The target was a protein from Pseudomonadota related to biphenyl-2,3-diol 1,2-dioxygenase III: MTSALLFQKEGGKAGFMRGALCLYSLDHLVLTVKDLERSLHFYSDILGCPVSRFGKDRFAVLIGQSKINFHQSASPIKPHAANPTCGSADFCLLSHLPMAEIRQFLTARSIPIELGPVVRTGANGTILSVYIRDPDSNLVEIATPNVD

The starting design was a 94-residue minibinder: PTIEEVFLRLYREAARELGAGEGREVSVRAVDYLVERGLVEPGERKEPDREDIRVKVYLKRDGHEVELTLNPYMFSREEVKEILKKFIRMNFMQ

A model of the two together, with the target as the first chain:
């Protein structure tokens, strides 16, 4: 009897608080950039991400079910990180392409591969990764679950 | 059909599939990105390269305008429709 009451939603009463927030996705992250136009060129024109302009002069690039928002370092949009710093990010983007095509894509566009291909452990299993830099020298891992 | 007409059709399909209401103004422009950025003069090239084409989708509601930009040759028709759905959700479905 008591355990059934613990798992019922009783109108959000204080006596039956959940033990977790039930977080289920990374919706977006924010990059602090020195030059917005250069960053948009890299992610959109070079890497092919669609760009959305929203609100008043706010920009994002769309990546699957997530996005990357941009703040210019000279004028970060509040609220913002405590230390909005260019080049401080290190993150991984998944591609549907096999690694050979990823490398061909990057090479054709004169994007240096700093490291890889190397095998890594992704959130959903083994991935094959290469590492590149964006205009602010953020570390961008481009990875594919297609390890062959 | 023109790239603009294809994208308008895909937008209307995306909006319908989301159950998004009417009352948005949509317009679509295909542009030569290098001409738009002032990197080449208009007419300097006979045709822009596919890599230099951008489609801009504008949505306007209550005096506010938002824009989506992408290279139409980098995506399949179904991928474009999914991108359009995400764009609609971001701006008009809360």
């Amino acid at each position: 009897m008591t355990s059934a009451l613990l798992f019922q939603k009783e109108g959000g009463k204080a006596g039956f608080m959940r033990g977790a927030l039930c977080l289920y996705s990374l919706d977006h992250l924010v990059l602090t950039v020195k030059d917005l136009e250069r960053s948009l060129h890299f992610y959109s024109d070079i890497l092919g991400c669609p760009v959305s302009r929203f609100g008043k002069d706010r920009f994002a690039v769309l990546i699957g079910q997530s996005k990357i928002n941009f703040h210019q370092s000279a004028s970060p949009i509040k609220p913002h990180a405590a230390n909005p710093t260019c080049g401080s990010a290190d993150f991984c983007l998944l591609s549907h392409l096999p690694m050979a095509e990823i490398r061909q894509f990057l090479t054709a566009r004169s994007i240096p591969i700093e490291l890889g291909p190397v095998v890594r452990t992704g959130a959903n299993g083994t991935i094959l990764s290469v590492y590149i830099r964006d205009p602010d020298s953020n570390l961008v891992e481009i990875a594919t679950p297609n390890v062959d | 059909p023109t790239i603009e007409e294809v994208f308008l059709r895909l937008y209307r399909e995306a909006a319908r599939e989301l159950g998004a209401g009417e009352g948005r103004e949509v317009s679509v422009r295909a542009v030569d990105y290098l001409v738009e950025r002032g990197l080449v003069e208009p007419g300097e090239r006979k045709e822009p390269d596919r890599e230099d084409i951008r489609v801009k989708v504008y949505l306007k509601r209550d005096g506010h305008e938002v824009e989506l930009t992408l290279n139409p040759y980098m995506f399949s028709r179904e991928e474009v429709k999914e991108i359009l759905k995400k764009f609609i959700r971001m701006n008009f479905m809360q």

Everything said here about binding, both structures and outcomes, was computed rather than measured.

The site centred on a target strand running from Val51 to Phe54, which paired with the binder's third strand through backbone hydrogen bonds. The binder's third helix covered a neighbouring patch around target Pro50, Leu62 and the turn at Gly64, while its second helix and second strand reached Asp45 on a target helix. Each variant was made from the best design so far, the working design, and compared with it.

The first variant was K86F, in the third helix, where the lysine lay against target Leu62 and hydrogen-bonded to the backbone of Gly64 and Ser66. The model suggested that K86F left affinity far higher than before, and it became the working design. The ring rested on target Leu62, Gly64, Gln65 and Ser66, and binder Arg89 gained a hydrogen bond to target Gln65. Covering this patch with a hydrophobic ring was probably worth more than the lysine's hydrogen bonds.

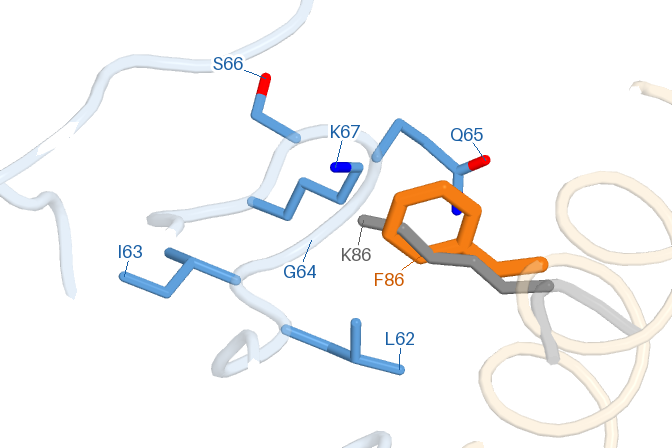
K86F beside target Leu62 and Gly64 to Ser66, with the old side chain gray, the new one orange and target residues blue. In every panel, a dashed line is a polar contact in that particular model; some don't hold up in repeat predictions, and the text doesn't count them.

V6E changed a first-helix valine that had no steady contact with the target. The predicted interaction lost strength against the working design. The glutamate made no lasting contact either, so the interface did not explain the loss, though the charge may have disturbed the binder's own packing.

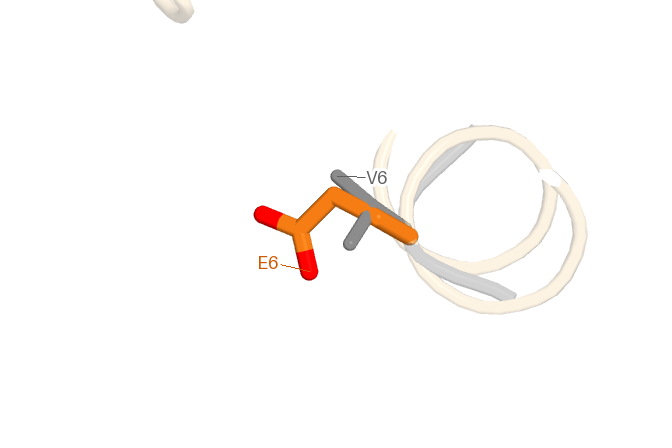
V6E, with no target residue near enough to draw.

S27R, H64Q and F86A came together. Binder Ser27 and His64, on the first and third strands, had no regular target partners, while Phe86 covered target Leu62 and the adjoining turn. Predicted affinity was greatly diminished. Arg27 and Gln64 found no partners, and Ala86 only grazed target Gly64. Losing the ring was the likeliest cause, although this variant did not isolate it.

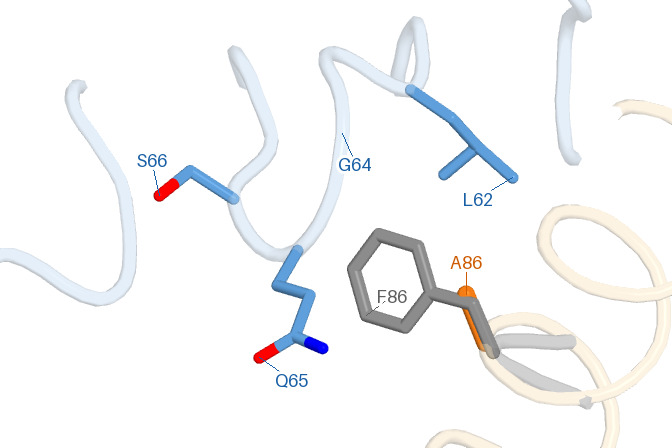
F86A with target Leu62, Gly64, Gln65 and Ser66.

E67Y replaced a third-strand glutamate that met target Arg53 through backbone pairing, side-chain packing and a salt bridge. In the model, it seemed to diminish affinity sharply. Tyrosine kept the pairing and packing, but the salt bridge disappeared, the binder shifted, and its Met90 left target Leu62. A neutral ring was apparently a poor substitute for a negative charge opposite the arginine.

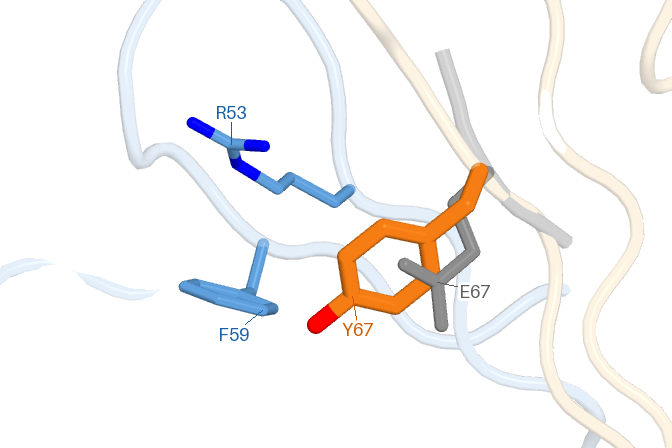
E67Y with target Arg53 and Phe59.

Next came R54Q with M90R. Binder Arg54, on the second strand, formed a salt bridge with target Asp45, and Met90, on the third helix, touched target Leu62 and Lys67. The model put affinity far lower than before. It could not place the binder reliably, so there were no new contacts to read. Removing a charge pair could have hurt, as could putting a positive charge beside a leucine and a lysine.

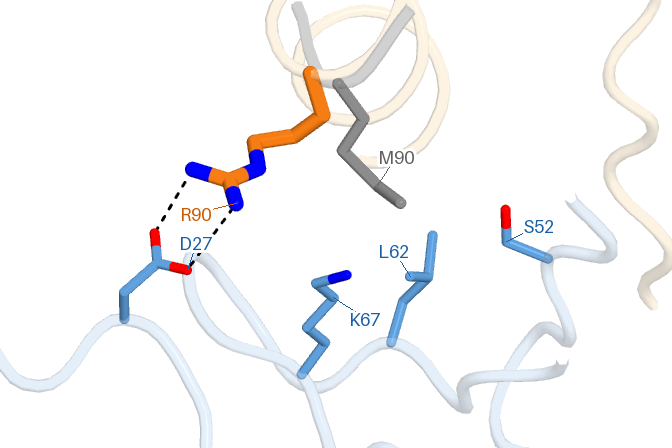
M90R with target Asp27, Ser52, Leu62 and Lys67.

V66D and L68Q both fell in the third strand, where Val66 sat against target Phe54 and Leu68 brushed target Pro50, Val51 and Leu62. The modelled interaction lost a great deal of strength, and no dependable bound arrangement emerged. Polar groups are costly to bury against such nonpolar neighbours, which may explain the result, but the two effects could not be separated.

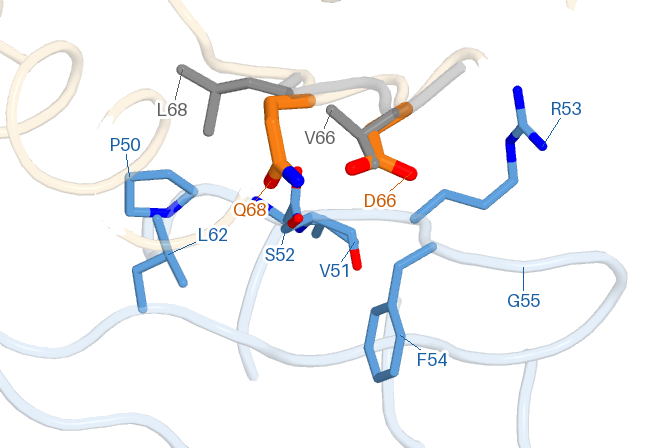
L68Q and V66D laid onto the earlier design's pose, with target Pro50 to Gly55 and Leu62.

Another variant combined R54K, E67I and L70Q. The original residues respectively bridged to target Asp45, bridged to target Arg53 and lay against target Pro50. Computed affinity was much reduced versus the working design, and the binder's position became uncertain. Lysine preserved its position's charge, so the lost acid and the polar group near target Pro50 were the more plausible causes.

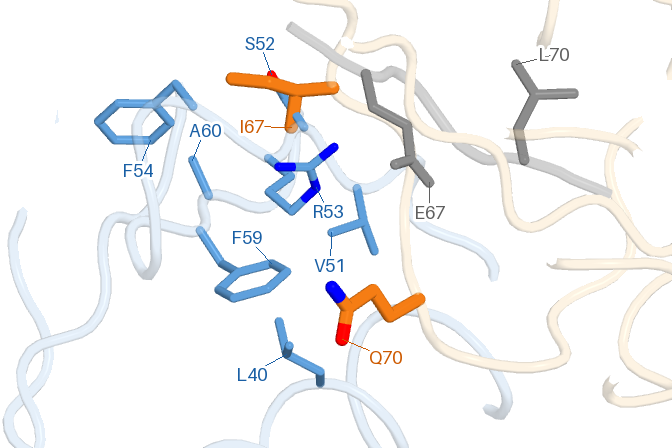
E67I and L70Q laid onto the earlier design's pose, with target residues including Leu40 and Val51 to Phe54.

T2S was paired with Y33Q. Binder Thr2, near the chain's start, had no steady target contact, while Tyr33, in the second helix, leaned on target Asp45 and hydrogen-bonded to it. The pair seemed to enhance predicted affinity, and both were carried forward. Gln33 only skimmed Asp45, but binder Arg37 now formed a salt bridge with that target residue. The smaller side chain may have let the arginine in, though neither replacement was tested alone.

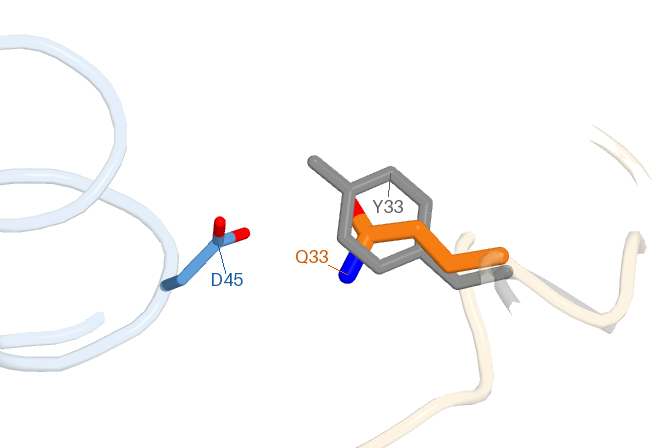
Y33Q with target Asp45.

R37V, L68Y and F86Y changed that bridging arginine, the leucine lightly touching target Pro50, Val51 and Leu62, and the ring over the target's Gly64 turn. The model suggested far lower affinity and gave no trustworthy placement. Valine could not keep the salt bridge, and either tyrosine might have crowded the interface or buried an unpaired hydroxyl.

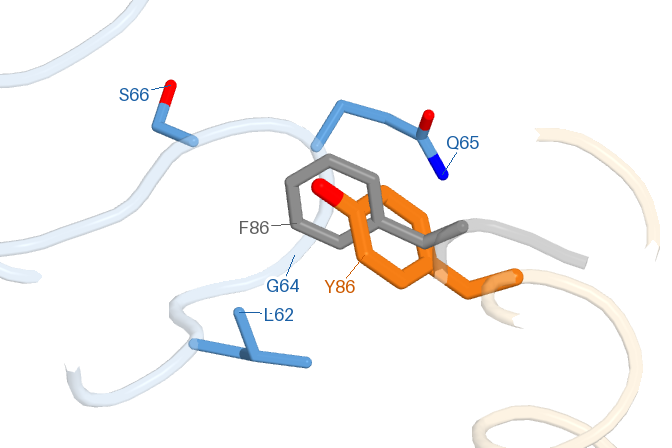
F86Y with target Leu62, Gly64, Gln65 and Ser66.

K56Y replaced a second-strand lysine with no consistent target partner. The computed interaction was weaker than the working design's. Tyrosine also stayed out of contact, leaving no explanation at the interface.

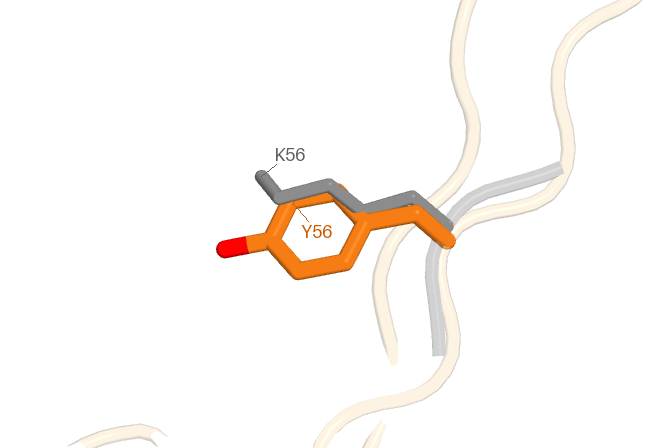
K56Y, with no target residue close enough to show.

E67W returned to the glutamate that paired with target Arg53 by both backbone and charge. Predicted affinity was severely diminished, and the binder had no convincing bound position. As with tyrosine, the missing charge probably mattered, and the large indole may also have obstructed strand pairing.

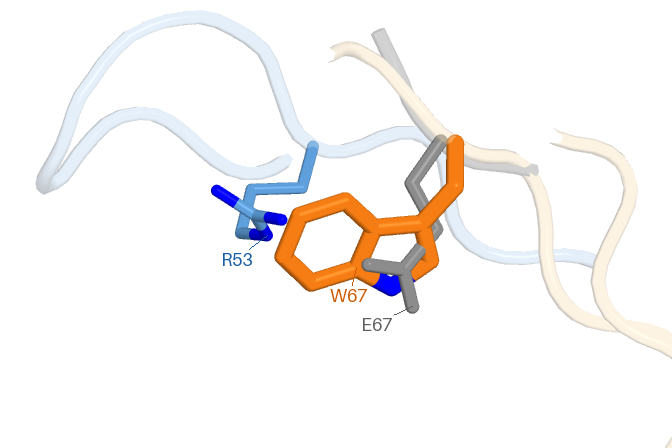
E67W laid onto the earlier design's pose, with target Arg53.

M74R altered a loop methionine that rested on target Gly48. It seemed to leave modelled affinity intact and was not kept. Arginine still touched Gly48 and added hydrogen bonds to the backbone of target Ser44 and Asp45, while binder Gln33 gained a hydrogen bond to Asp45. These bonds may have done little more than replace bonds to water.

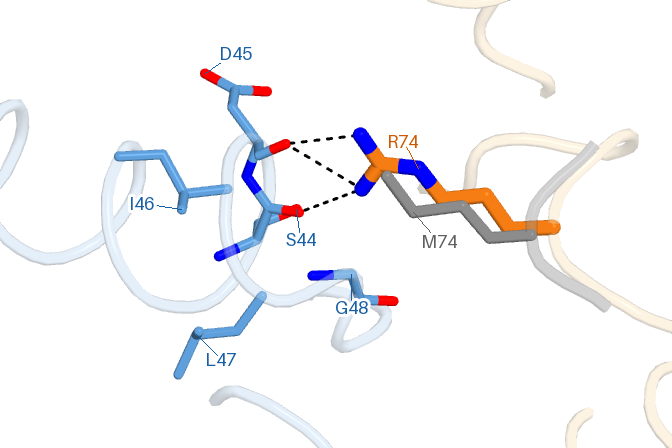
M74R with target Ser44 to Gly48.

P1M, H64Q and T69M followed. Binder Pro1 and His64 had no steady target contacts, and Thr69, in the third strand, paired its backbone with target Val51. The model suggested higher affinity than before, and all three entered the working design. Met69 kept the pairing and also packed against Val51, while Gln64 settled on target Phe54. Met1 found no partner, and binder Met74 left target Gly48. Extra packing along the strand plausibly helped, but no single replacement could take the credit.

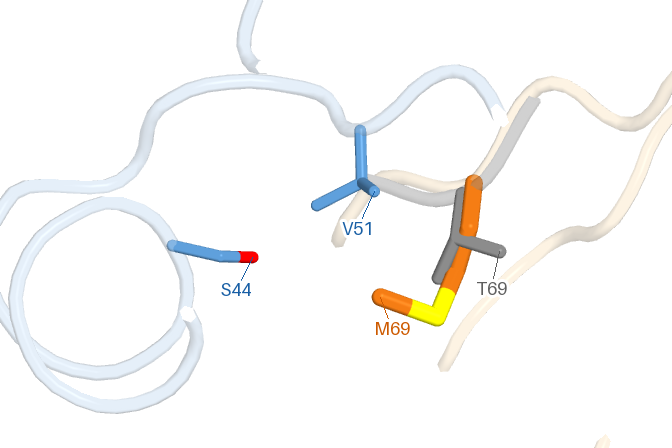
T69M with target Ser44 and Val51.

E67A, L68R and L70N changed the third strand's partner for target Arg53, its lightly engaged leucine near target Val51, and its contact with target Pro50. The predicted interaction lost much of its strength. The binder shifted so that its Arg68 paired with target Val51 and its Val66 with target Arg53, leaving Ala67 hardly in contact. Binder Asn70, Ile53 and Lys56 reached target Asp45, but the salt bridges from binder Arg37, Arg54 and Glu65 vanished. The strand had apparently slipped into a less favorable register.

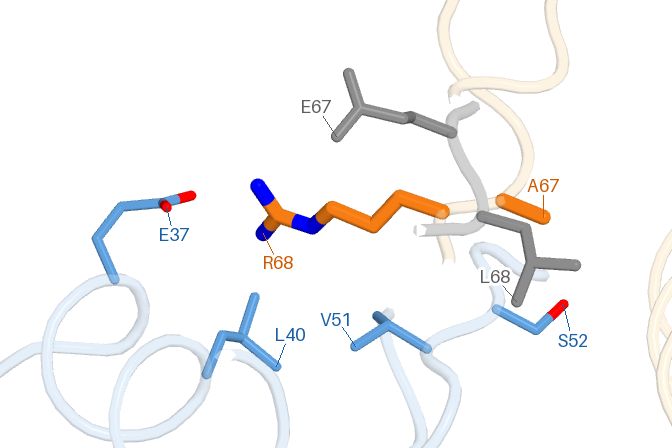
L68R and E67A, with the old binder laid onto the new pose, near target Glu37, Leu40, Val51 and Ser52.

V35I enlarged a second-helix valine that did not engage the target. Predicted affinity was retained, and the working design kept its valine. Isoleucine stayed off the interface too, and its extra carbon was presumably easy to accommodate.

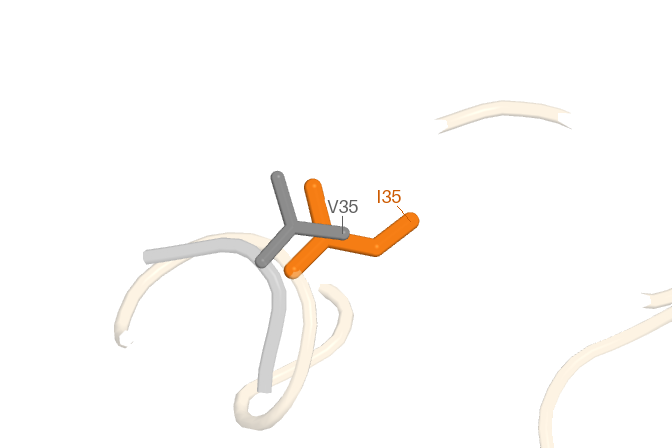
V35I, with no target residue within drawing range.

R24I and F86K changed a loop arginine without a target partner and the ring covering target Leu62 and the turn. Together they seemed to cut computed affinity steeply. Ile24 made no steady contact. Lys86 hydrogen-bonded to the backbone of target Gly64 and Ser66 but did not cover Leu62. Binder Met74 regained target Gly48, while binder Glu65 lost its bridge to target Arg53. This mirrored K86F and pointed to the lost ring, although R24I may have contributed.

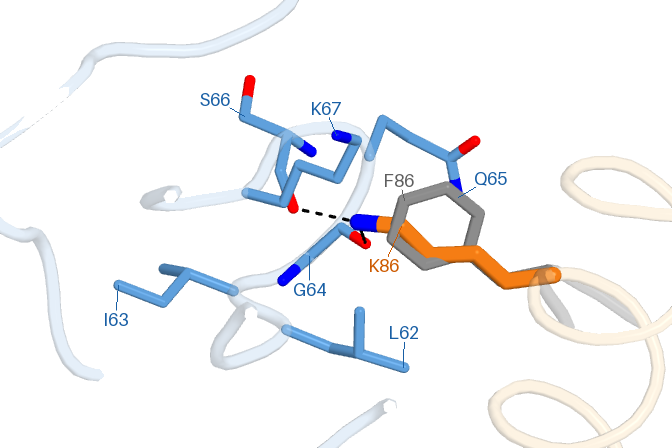
F86K with target Leu62 to Lys67.

R37K exchanged the second-helix arginine that bridged to target Asp45. The model left affinity about where it was, and arginine stayed. Lysine made the same salt bridge, suggesting that positive charge mattered more here than the shape of the group carrying it.

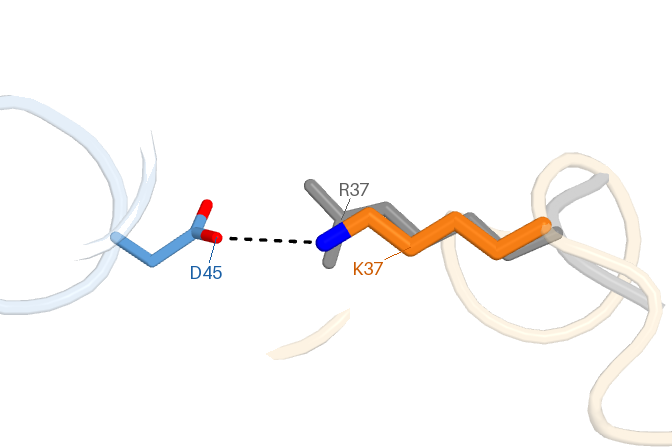
R37K with target Asp45.

E67S shortened the glutamate that met target Arg53 through backbone, packing and charge. The predicted interaction lost strength against the working design. Serine kept the backbone pairing and added a hydrogen bond with target Ser52, but gave up the salt bridge and packing. Binder Met90 also traded target Leu62 for Phe54. The loss was milder than with the aromatics, which fitted a cost for removing the charge and a further cost for bulk.

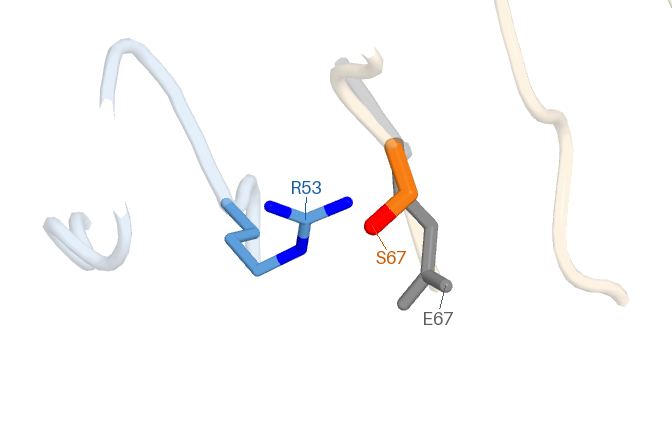
E67S with target Arg53.

The best design overall carried P1M, T2S, Y33Q, H64Q, T69M and K86F, and was predicted to bind far better than the start, with a confidently modelled interface: MSIEEVFLRLYREAARELGAGEGREVSVRAVDQLVERGLVEPGERKEPDREDIRVKVYLKRDGQEVELMLNPYMFSREEVKEILKFFIRMNFMQ

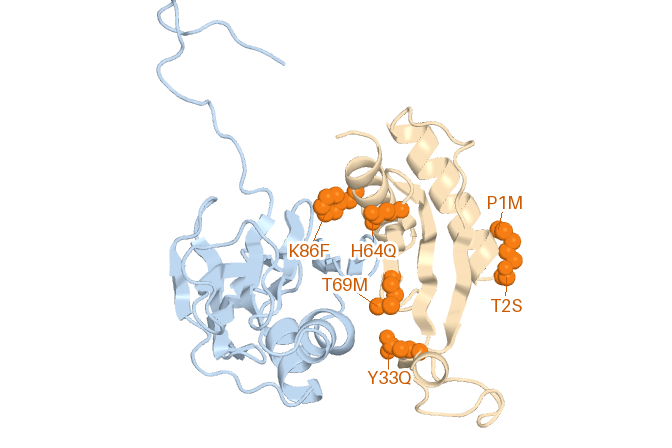
The whole final complex, with the target pale blue, the binder pale orange and side chains that differ from the start as orange spheres.

For this target, the predictions favored a binder strand held in register, with the backbones of binder positions 65, 67 and 69 paired to target Gly55, Arg53 and Val51. Glutamates at 65 and 67 met the charge of target Arg53, and every single replacement at 67 lowered predicted affinity. The clearest gain came from phenylalanine at binder position 86, lying over target Leu62 and the Gly64 turn, with binder Arg89 and Met90 alongside.

The remaining preferences rested mostly on combined replacements or on contacts alone. The favored design covered target Pro50 with hydrophobic Leu70, Phe75 and Ile83, target Val51 with Met69, and target Phe54 with Val66, Gln64 and Arg61. It met target Asp45 with Gln33 and positive charges at 37 and 54, with lysine serving about as well as arginine at 37.

The predictions argued against bulky neutral residues at binder position 67, losing the ring at 86 and, less certainly, polar or charged residues at 66, 68, 70 and 90. Extra hydrogen bonds from the loop at 74 brought no predicted gain, and even positions away from the target, such as 6 and 56, could not be changed freely.